# A minibinder against an archaeal NYN domain-containing protein

A lone cysteine marked one end of the binding site on the target, an archaeal NYN domain-containing protein. From it ran a largely nonpolar helical surface bordered by charged side chains. All structures and effects on binding described here were computational judgments, not measurements.

Target sequence: MSNRAAVFIDGAYLTKILDVDFGKPKIDLARFSDILCSDYERLRTYYYNCMPYQSCPPTEEERRRFASMDKFVYTLRKLPRFEVKLGRLGCVGGEFIQKRVDIALAADLVRLSCGRMIQKAVIVTGDSDFLPAIEAAKEAGVLVTLYYSQSSIHDELLSAVDESAVMDQELISQVTR

Starting binder sequence: QRYFSSAVMKAIMYLVKRLGDLVADDPEAQEQVEKFYRAFKRLFKKNGGKPSYEEVIALLDAFSAFLEKIQ

The predicted pose of the binder on its target:
């Protein structure tokens, strides 16, 4: 088993890009993941996000958003070779919970790369906070491919990865339901 | 296999320090992050700065499990 890839999806980033750039399409994330792996066998997709904010007590709109996300996550967890890692945004400090989720992504990238479980890491994010983990993956011999949108990307991240591709309308159309 | 690169050690120490900043208002989490910081720092000094691959991965696994426990 010499050509396996893992996909690491910054869920908040992907949602933002789909919302802002592509008109909030409904995406088949399993098909998306398989396309992103190209000719590599997909070991697993890791999806990272936070549950939507809820005040104390939550408003009716907040409850509806939470229930919708909960149903979406339930569906994702049923997909083969999908793992969902969630932070919860409670009444306190949602920013810190989101950043903990980002640390979980980076830690998983380092762990899988150094564990020699994958030969390719496909990352969907625009945040330069992942630079140290990317350098570690590359030094462990893992090919790092970035998928991003031109509307939200740090140049330092583009310079750090081995390969990059823009999420454009052609790609999104292939995976829209 | 015998060597972990400086980039890997740098990445791990960055993640541990970053988490410490993010849980500054949670004393229980802070205590655990400090324990991980000291453990990784000690580990990276072992054997002339060439820690075993297996020891680093085991500690990183424990760190990842801790991340899953905290919200």
């Amino acid at each position: 088993m010499s050509n396996r890839a893992a996909v690491f999806i910054d869920g908040a980033y992907l949602t933002k890009i789909l919302d802002v750039d592509f008109g909030k399409p409904k995406i088949d994330l399993a098909r998306f993941s398989d396309i992103l792996c190209s000719d590599y066998e997909r070991l697993r997709t890791y999806y990272y996000n936070c549950m939507p904010y809820q005040s104390c007590p939550p408003t009716e709109e907040e409850r509806r958003r939470f229930a919708s996300m909960d149903k979406f996550v339930y569906t994702l967890r049923k997909l083969p070779r999908f793992e969902v890692k969630l932070g919860r945004l409670g009444c306190v400090g949602g920013e810190f919970i989101q950043k903990r989720v980002d640390i979980a992504l980076a830690a998983d990238l380092v762990r899988l790369s150094c564990g020699r479980m994958i030969q390719k890491a496909v990352i969907v994010t625009g945040d330069s906070d992942f630079l140290p983990a990317i350098e570690a993956a590359k030094e462990a011999g893992v090919l790092v491919t970035l998928y991003y949108s031109q509307s939200s990307i740090h140049d330092e991240l583009l310079s750090a990865v081995d390969e990059s591709a823009v999420m454009d309308q052609e790609l999104i159309s292939q995976v829209t339901r | 296999q015998r060597y972990f690169s400086s980039a890997v050690m740098k990445a791990i120490m960055y993640l541990v320090k970053r988490l410490g900043d993010l849980v500054a208002d949670d004393p229980e989490a802070q205590e655990q992050v400090e324990k991980f910081y000291r453990a990784f720092k000690r580990l990276f000094k072992k054997n002339g700065g060439k820690p075993s691959y297996e020891e680093v991965i085991a500690l990183l696994d424990a760190f990842s499990a801790f991340l899953e426990k905290i919200q």

The 71-residue binder laid helices 1 and 3 along the site, from the target's Cys114 past Val110 and Ala107 to Ile103 and Arg100. Each mutant was built on, and compared with, the best design so far, called the baseline.

## Helix 1 and its flanking contacts

When tyrosine 14 to tryptophan, leucine 22 to tyrosine and glutamate 68 to glutamine were combined, predicted binding stayed about where it was. On helix 1, Trp14 kept the target's Pro132 and added Ala106, Asp129 and Phe130, while Tyr22 lost Phe96. On helix 3, Gln68 gave up the salt bridge to the target's Lys85. Gains and losses may have cancelled, and the baseline stood.

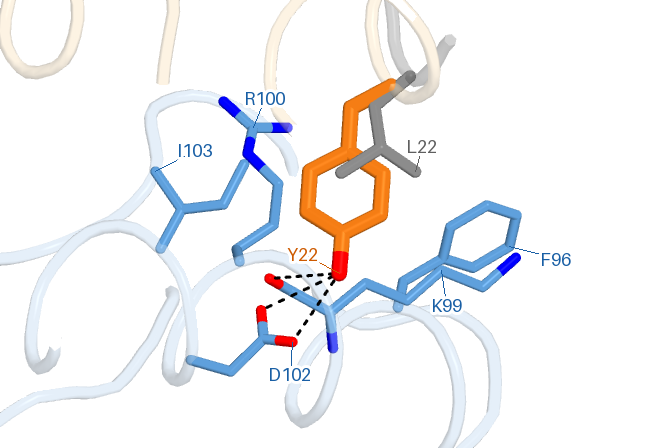
Leucine 22 to tyrosine beside the target's Phe96, Lys99, Arg100 and Ile103, with the old side chain gray, the new one orange and target residues blue. The close-ups each come from a single predicted structure, whose polar contacts are dashed; a bond that most other predictions lack is treated as absent in the text.

The helix 1 swaps alanine 7 to glycine, leucine 15 to valine and leucine 22 to phenylalanine sharply reduced predicted affinity and were discarded. No reliable complex emerged. Glycine can destabilize a helix, and valine might have fallen short of the target's Ile103, Ala106 and Ala107, which Leu15 had covered, but neither cause was isolated.

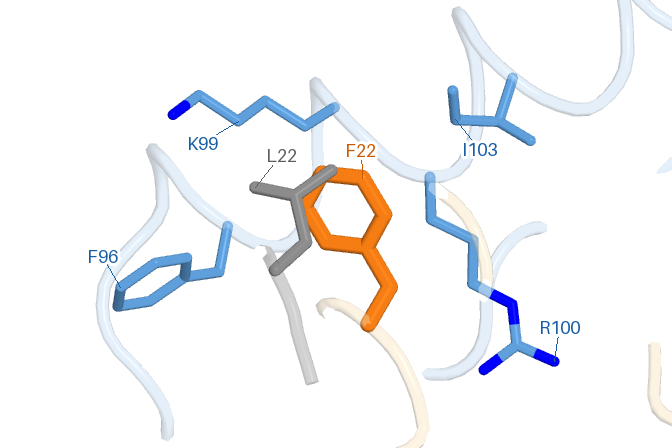
Leucine 22 to phenylalanine with the target's Phe96, Lys99, Arg100 and Ile103.

With alanine 7 to threonine alone, the mutant was predicted to bind much like the baseline, which was retained. Threonine lay against the target's Glu135 and Glu139 as alanine had, suggesting that this polar edge had room for a small hydroxyl-bearing side chain without rewarding it.

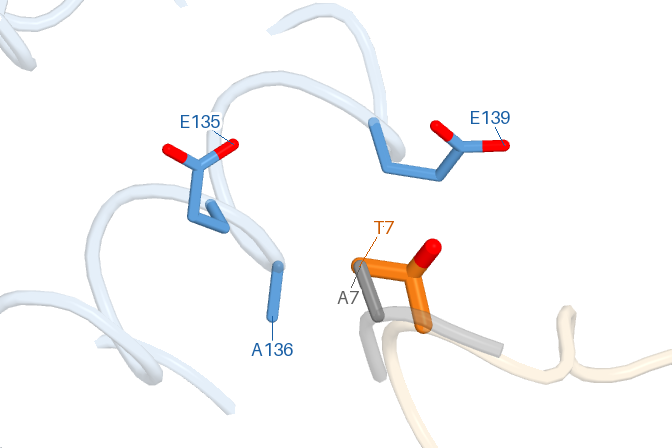
Alanine 7 to threonine beside the target's Glu135, Ala136 and Glu139.

The modelled grip of the mutant carrying valine 8 to lysine and phenylalanine 63 to tyrosine loosened greatly, and it was dropped. Lys8 kept valine's contacts with the target's Cys114 and Ala136 and reached Glu139 and Ala140, but formed no salt bridge. Tyr63, on helix 3, still met the target's Ala107. Either the charge or the hydroxyl may have been costly to bury.

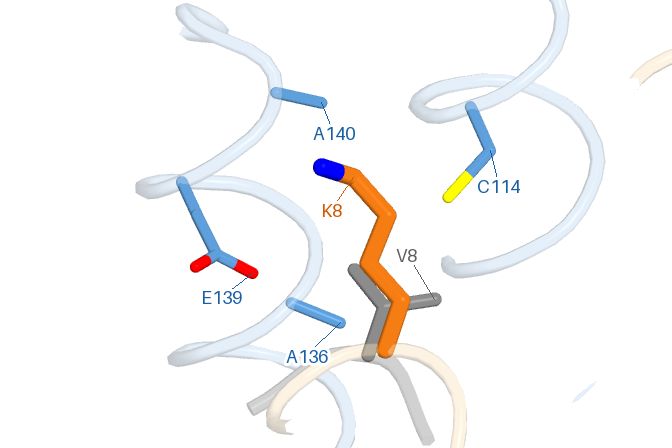
Valine 8 to lysine among the target's Cys114, Ala136, Glu139 and Ala140.

## The nonpolar center and its rim

Relative to the baseline, alanine 11 to phenylalanine, leucine 22 to phenylalanine and glutamate 68 to arginine seemed to disfavor complex formation in the prediction, and were rejected. Ala11 had touched only the target's Pro132, whereas Phe11 also pressed on Ala106, Ala107, Val110 and Ala133. The binder's Leu15 lost Ala106 and Ala107, as though crowded out. Phe22 also left Phe96, and Arg68 had no lasting partner in place of Lys85.

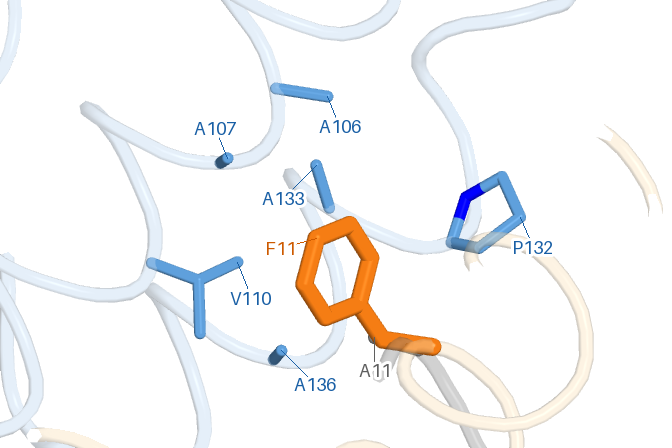
Alanine 11 to phenylalanine with the target's Ala106, Ala107, Val110, Pro132 and Ala133.

Where glutamine 1 to histidine and leucine 15 to isoleucine were made, computed affinity was roughly preserved, leaving the baseline in place. Either N-terminal residue merely grazed the target's Arg116. Ile15 lost Ile103 but held Ala106 and Ala107, so an equally large nonpolar side chain apparently sufficed there.

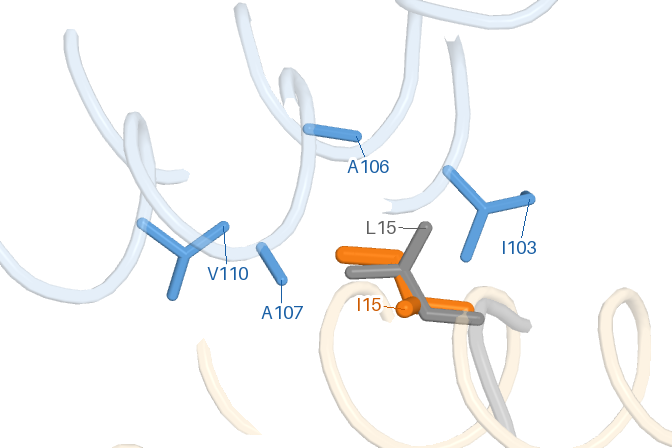
Leucine 15 to isoleucine against the target's Ile103, Ala106, Ala107 and Val110.

For phenylalanine 4 to valine, alanine 7 to tyrosine and leucine 19 to glutamine, predicted binding became far worse, and none was kept. Val4, in the N-terminal loop, lost the target's Cys114. Tyr7 gained a hydrogen bond to Glu135, and Gln19, still against Ile103, gained one to Asp102. However, the binder shifted, pulling its Val8 off Cys114 and its Leu15 off Ala106 and Ala107. The polar bonds seemingly could not repay the lost nonpolar packing.

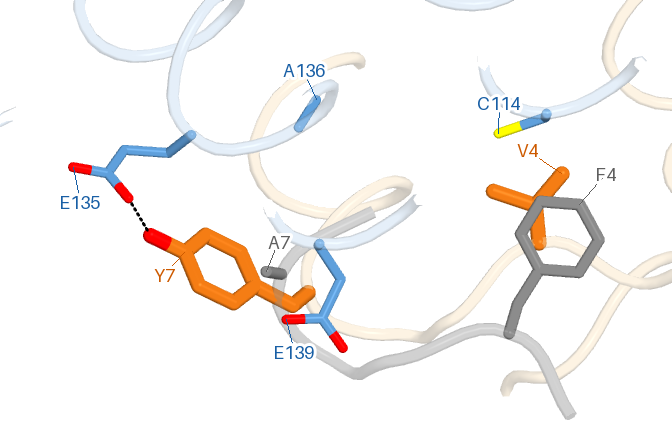
Alanine 7 to tyrosine and phenylalanine 4 to valine near the target's Cys114, Glu135 and Glu139.

The pairing of leucine 22 to methionine with glutamate 68 to tyrosine was about neutral for predicted affinity and was not adopted. Met22 kept the target's Arg100 and Ile103 but lost Phe96 and Lys99. Tyr68 traded the salt bridge for packing against Lys85 and Ala104, again suggesting that this charge pair was dispensable.

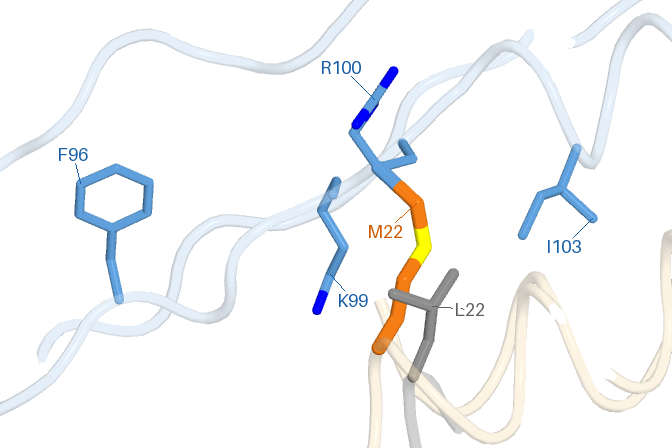
Leucine 22 to methionine with the target's Phe96, Lys99, Arg100 and Ile103.

## The surfaces around Val110 and Pro132

With isoleucine 57 to lysine, leucine 60 to lysine and leucine 67 to methionine, all on helix 3, the mutant was expected to bind far more loosely and was abandoned. It yielded no trustworthy placement. Ile57 had covered the target's Cys114, Leu60 its Val110 and Arg111, and Leu67 its Ile103 and Ala104. Lysines on a nonpolar surface beside an arginine were a plausible cause.

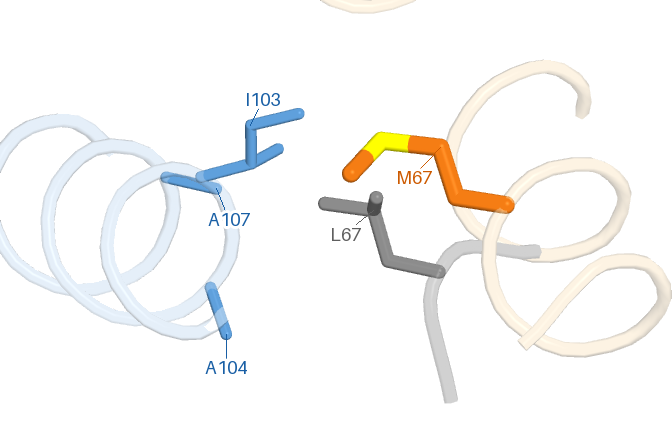
Leucine 67 to methionine beside the target's Ile103, Ala104 and Ala107.

The modelled hold of the tyrosine 14 to arginine mutant weakened, so tyrosine stayed. The ring had rested on the target's Pro132, whereas arginine found no stable contact, even with Asp129 nearby. Since the tryptophan mutant had been tolerated, this position appeared to prefer an aromatic face against the proline.

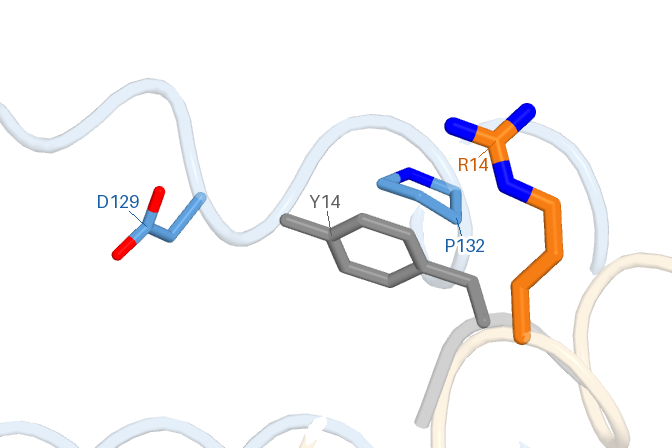
Tyrosine 14 to arginine near the target's Asp129 and Pro132.

Alanine 11 to isoleucine with isoleucine 57 to phenylalanine appeared to make the computed complex less favorable, and the baseline stood. Ile11 added the target's Ala136 to Pro132, while Phe57 moved from Cys114 to Arg111 and Gly115. As with Phe11, the binder's Leu15 lost Ala107, hinting that bulk at position 11 held the helix away, although neither enlargement was tested alone.

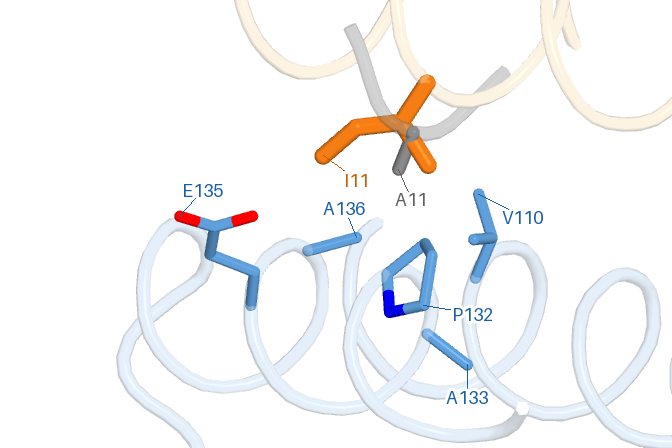
Alanine 11 to isoleucine with the target's Val110, Pro132 and Ala136.

Where arginine 18 to glutamine and leucine 60 to glutamate were introduced, predicted affinity fell steeply, and both were discarded. No dependable bound structure was obtained. The swaps removed helix 1's salt bridge to the target's Asp129 and put a charge where leucine had covered Val110. Either could have been responsible, though both mutants with a charge at position 60 had now fared very poorly.

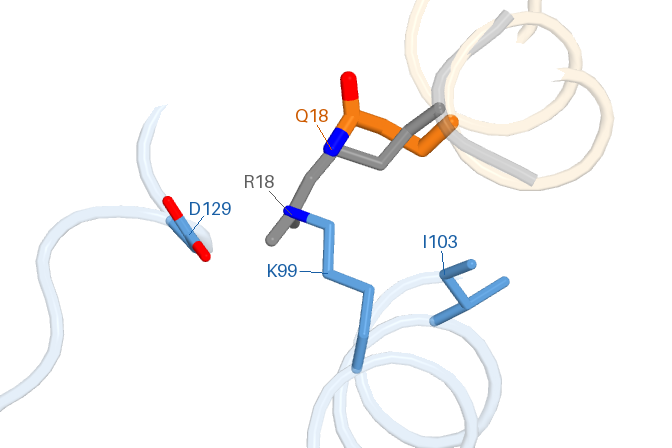
Arginine 18 to glutamine near the target's Lys99, Ile103 and Asp129.

## The Arg100 end and helix 3

In the case of leucine 22 to serine, predicted binding improved, and this mutant became the baseline. Leucine had lain against the target's Phe96, Lys99, Arg100 and Ile103. Serine instead hydrogen-bonded to Arg100 through its backbone, and the binder's Leu19 gained contact with that arginine. A small side chain may have let Arg100 settle closer, which the bulkier tyrosine, phenylalanine and methionine would not have allowed.

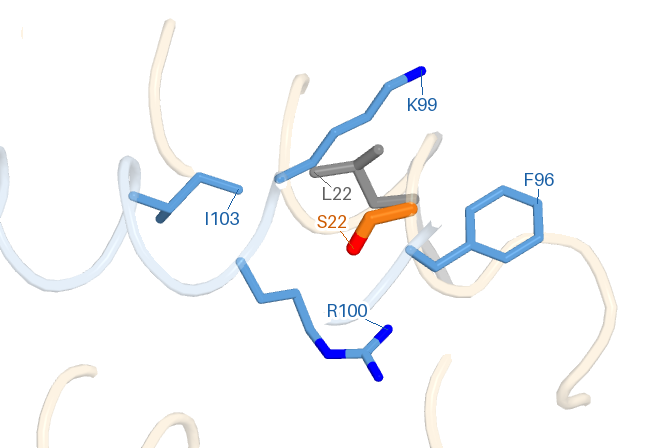
Leucine 22 to serine with the target's Phe96, Lys99, Arg100 and Ile103.

The swaps valine 8 to alanine, serine 64 to isoleucine and leucine 67 to isoleucine enhanced predicted affinity further and were carried forward together. On helix 3, Ile64 settled against the target's Ala107 and Arg111, which serine had only brushed. Ala8 largely withdrew from Cys114 and Ala136, and Ile67 kept Ala104 but lost Ile103. The added nonpolar packing at position 64 was a plausible, though unisolated, source of the gain.

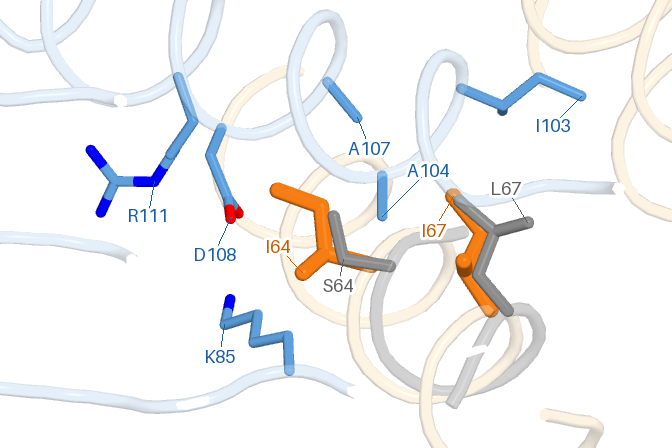
Leucine 67 to isoleucine and serine 64 to isoleucine along the target's Ile103, Ala104, Ala107 and Arg111.

With valine 23 to glutamine, isoleucine 64 to lysine and isoleucine 70 to glutamine, the mutant was predicted to bind more loosely than this baseline and was set aside. Both glutamines replaced packing on the target's Arg100 with hydrogen bonds, Gln70 through its backbone. Lys64 kept Ala107 and Arg111 and added a salt bridge to Asp108. These bonds may not have covered the cost of stripping water from polar groups.

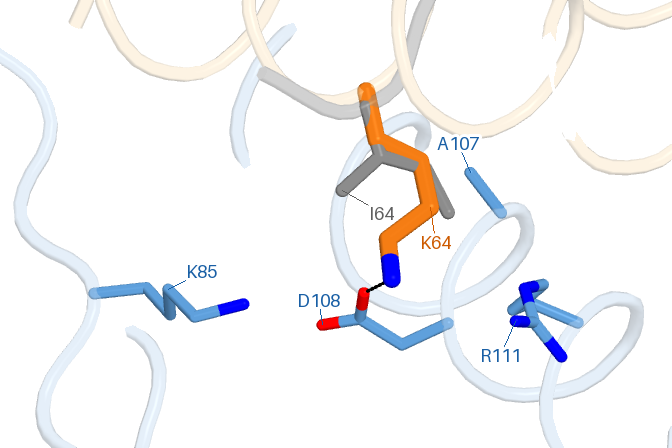
Isoleucine 64 to lysine beside the target's Ala107, Asp108 and Arg111.

The computed grip of the mutant with aspartate 61 to glutamine and glutamine 71 to leucine tightened, and it became the baseline. Gln61, on helix 3, surrendered the salt bridge to the target's Arg111. At the C-terminus, Leu71 exchanged a hydrogen bond to the backbone of Gly87 for packing against Lys85, Leu86, Arg100 and Val101. Filling that recess may have outweighed the lost bonds, though the swaps were not separated.

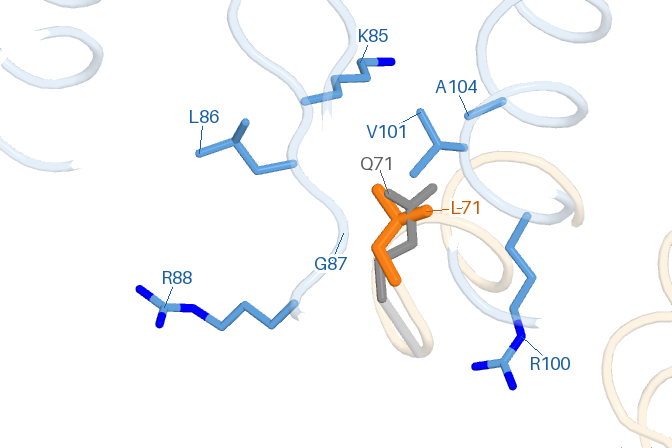
Glutamine 71 to leucine among the target's Lys85, Leu86, Gly87, Arg100 and Val101.

## What the site favored

The best design overall carried Ala8, Ser22, Gln61, Ile64, Ile67 and Leu71. Its interface was modelled with confidence, and it was predicted to bind far better than the starting binder.

Final binder sequence: QRYFSSAAMKAIMYLVKRLGDSVADDPEAQEQVEKFYRAFKRLFKKNGGKPSYEEVIALLQAFIAFIEKIL

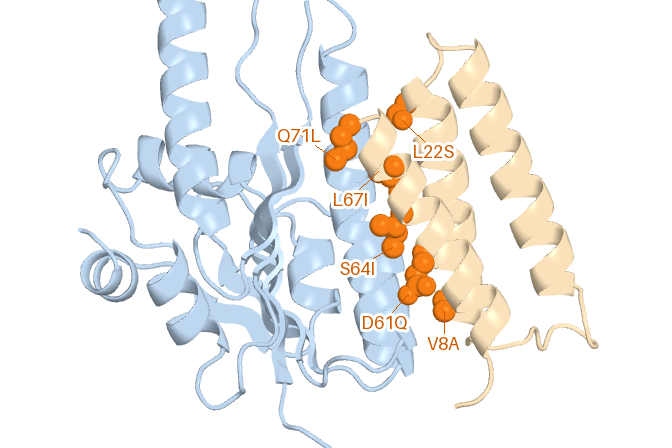
The final complex, with the target pale blue, the binder pale orange and side chains that differ from the start as orange spheres.

The predictions favored nonpolar coverage of the target from Ile103 to Cys114, supplied by the binder's Phe4, Ile12, Leu15, Leu19, Leu60, Ile64 and Ile67, and extended by Leu71 toward Leu86 and Val101. They favored an aromatic residue at binder position 14 against the target's Pro132, and a small one at 22, with Val23 and Ile70 also against Arg100. Small side chains at 7, 8 and 11 and the Arg18 salt bridge to the target's Asp129 belonged to the best design, although their separate value remained uncertain.

Salt bridges from binder positions 61 and 68 appeared expendable. The predictions argued against arginine at 14 and, on the evidence of combined swaps, against bulk at 11, charges at 8, 57, 60 and 64, and trading nonpolar packing for new hydrogen bonds.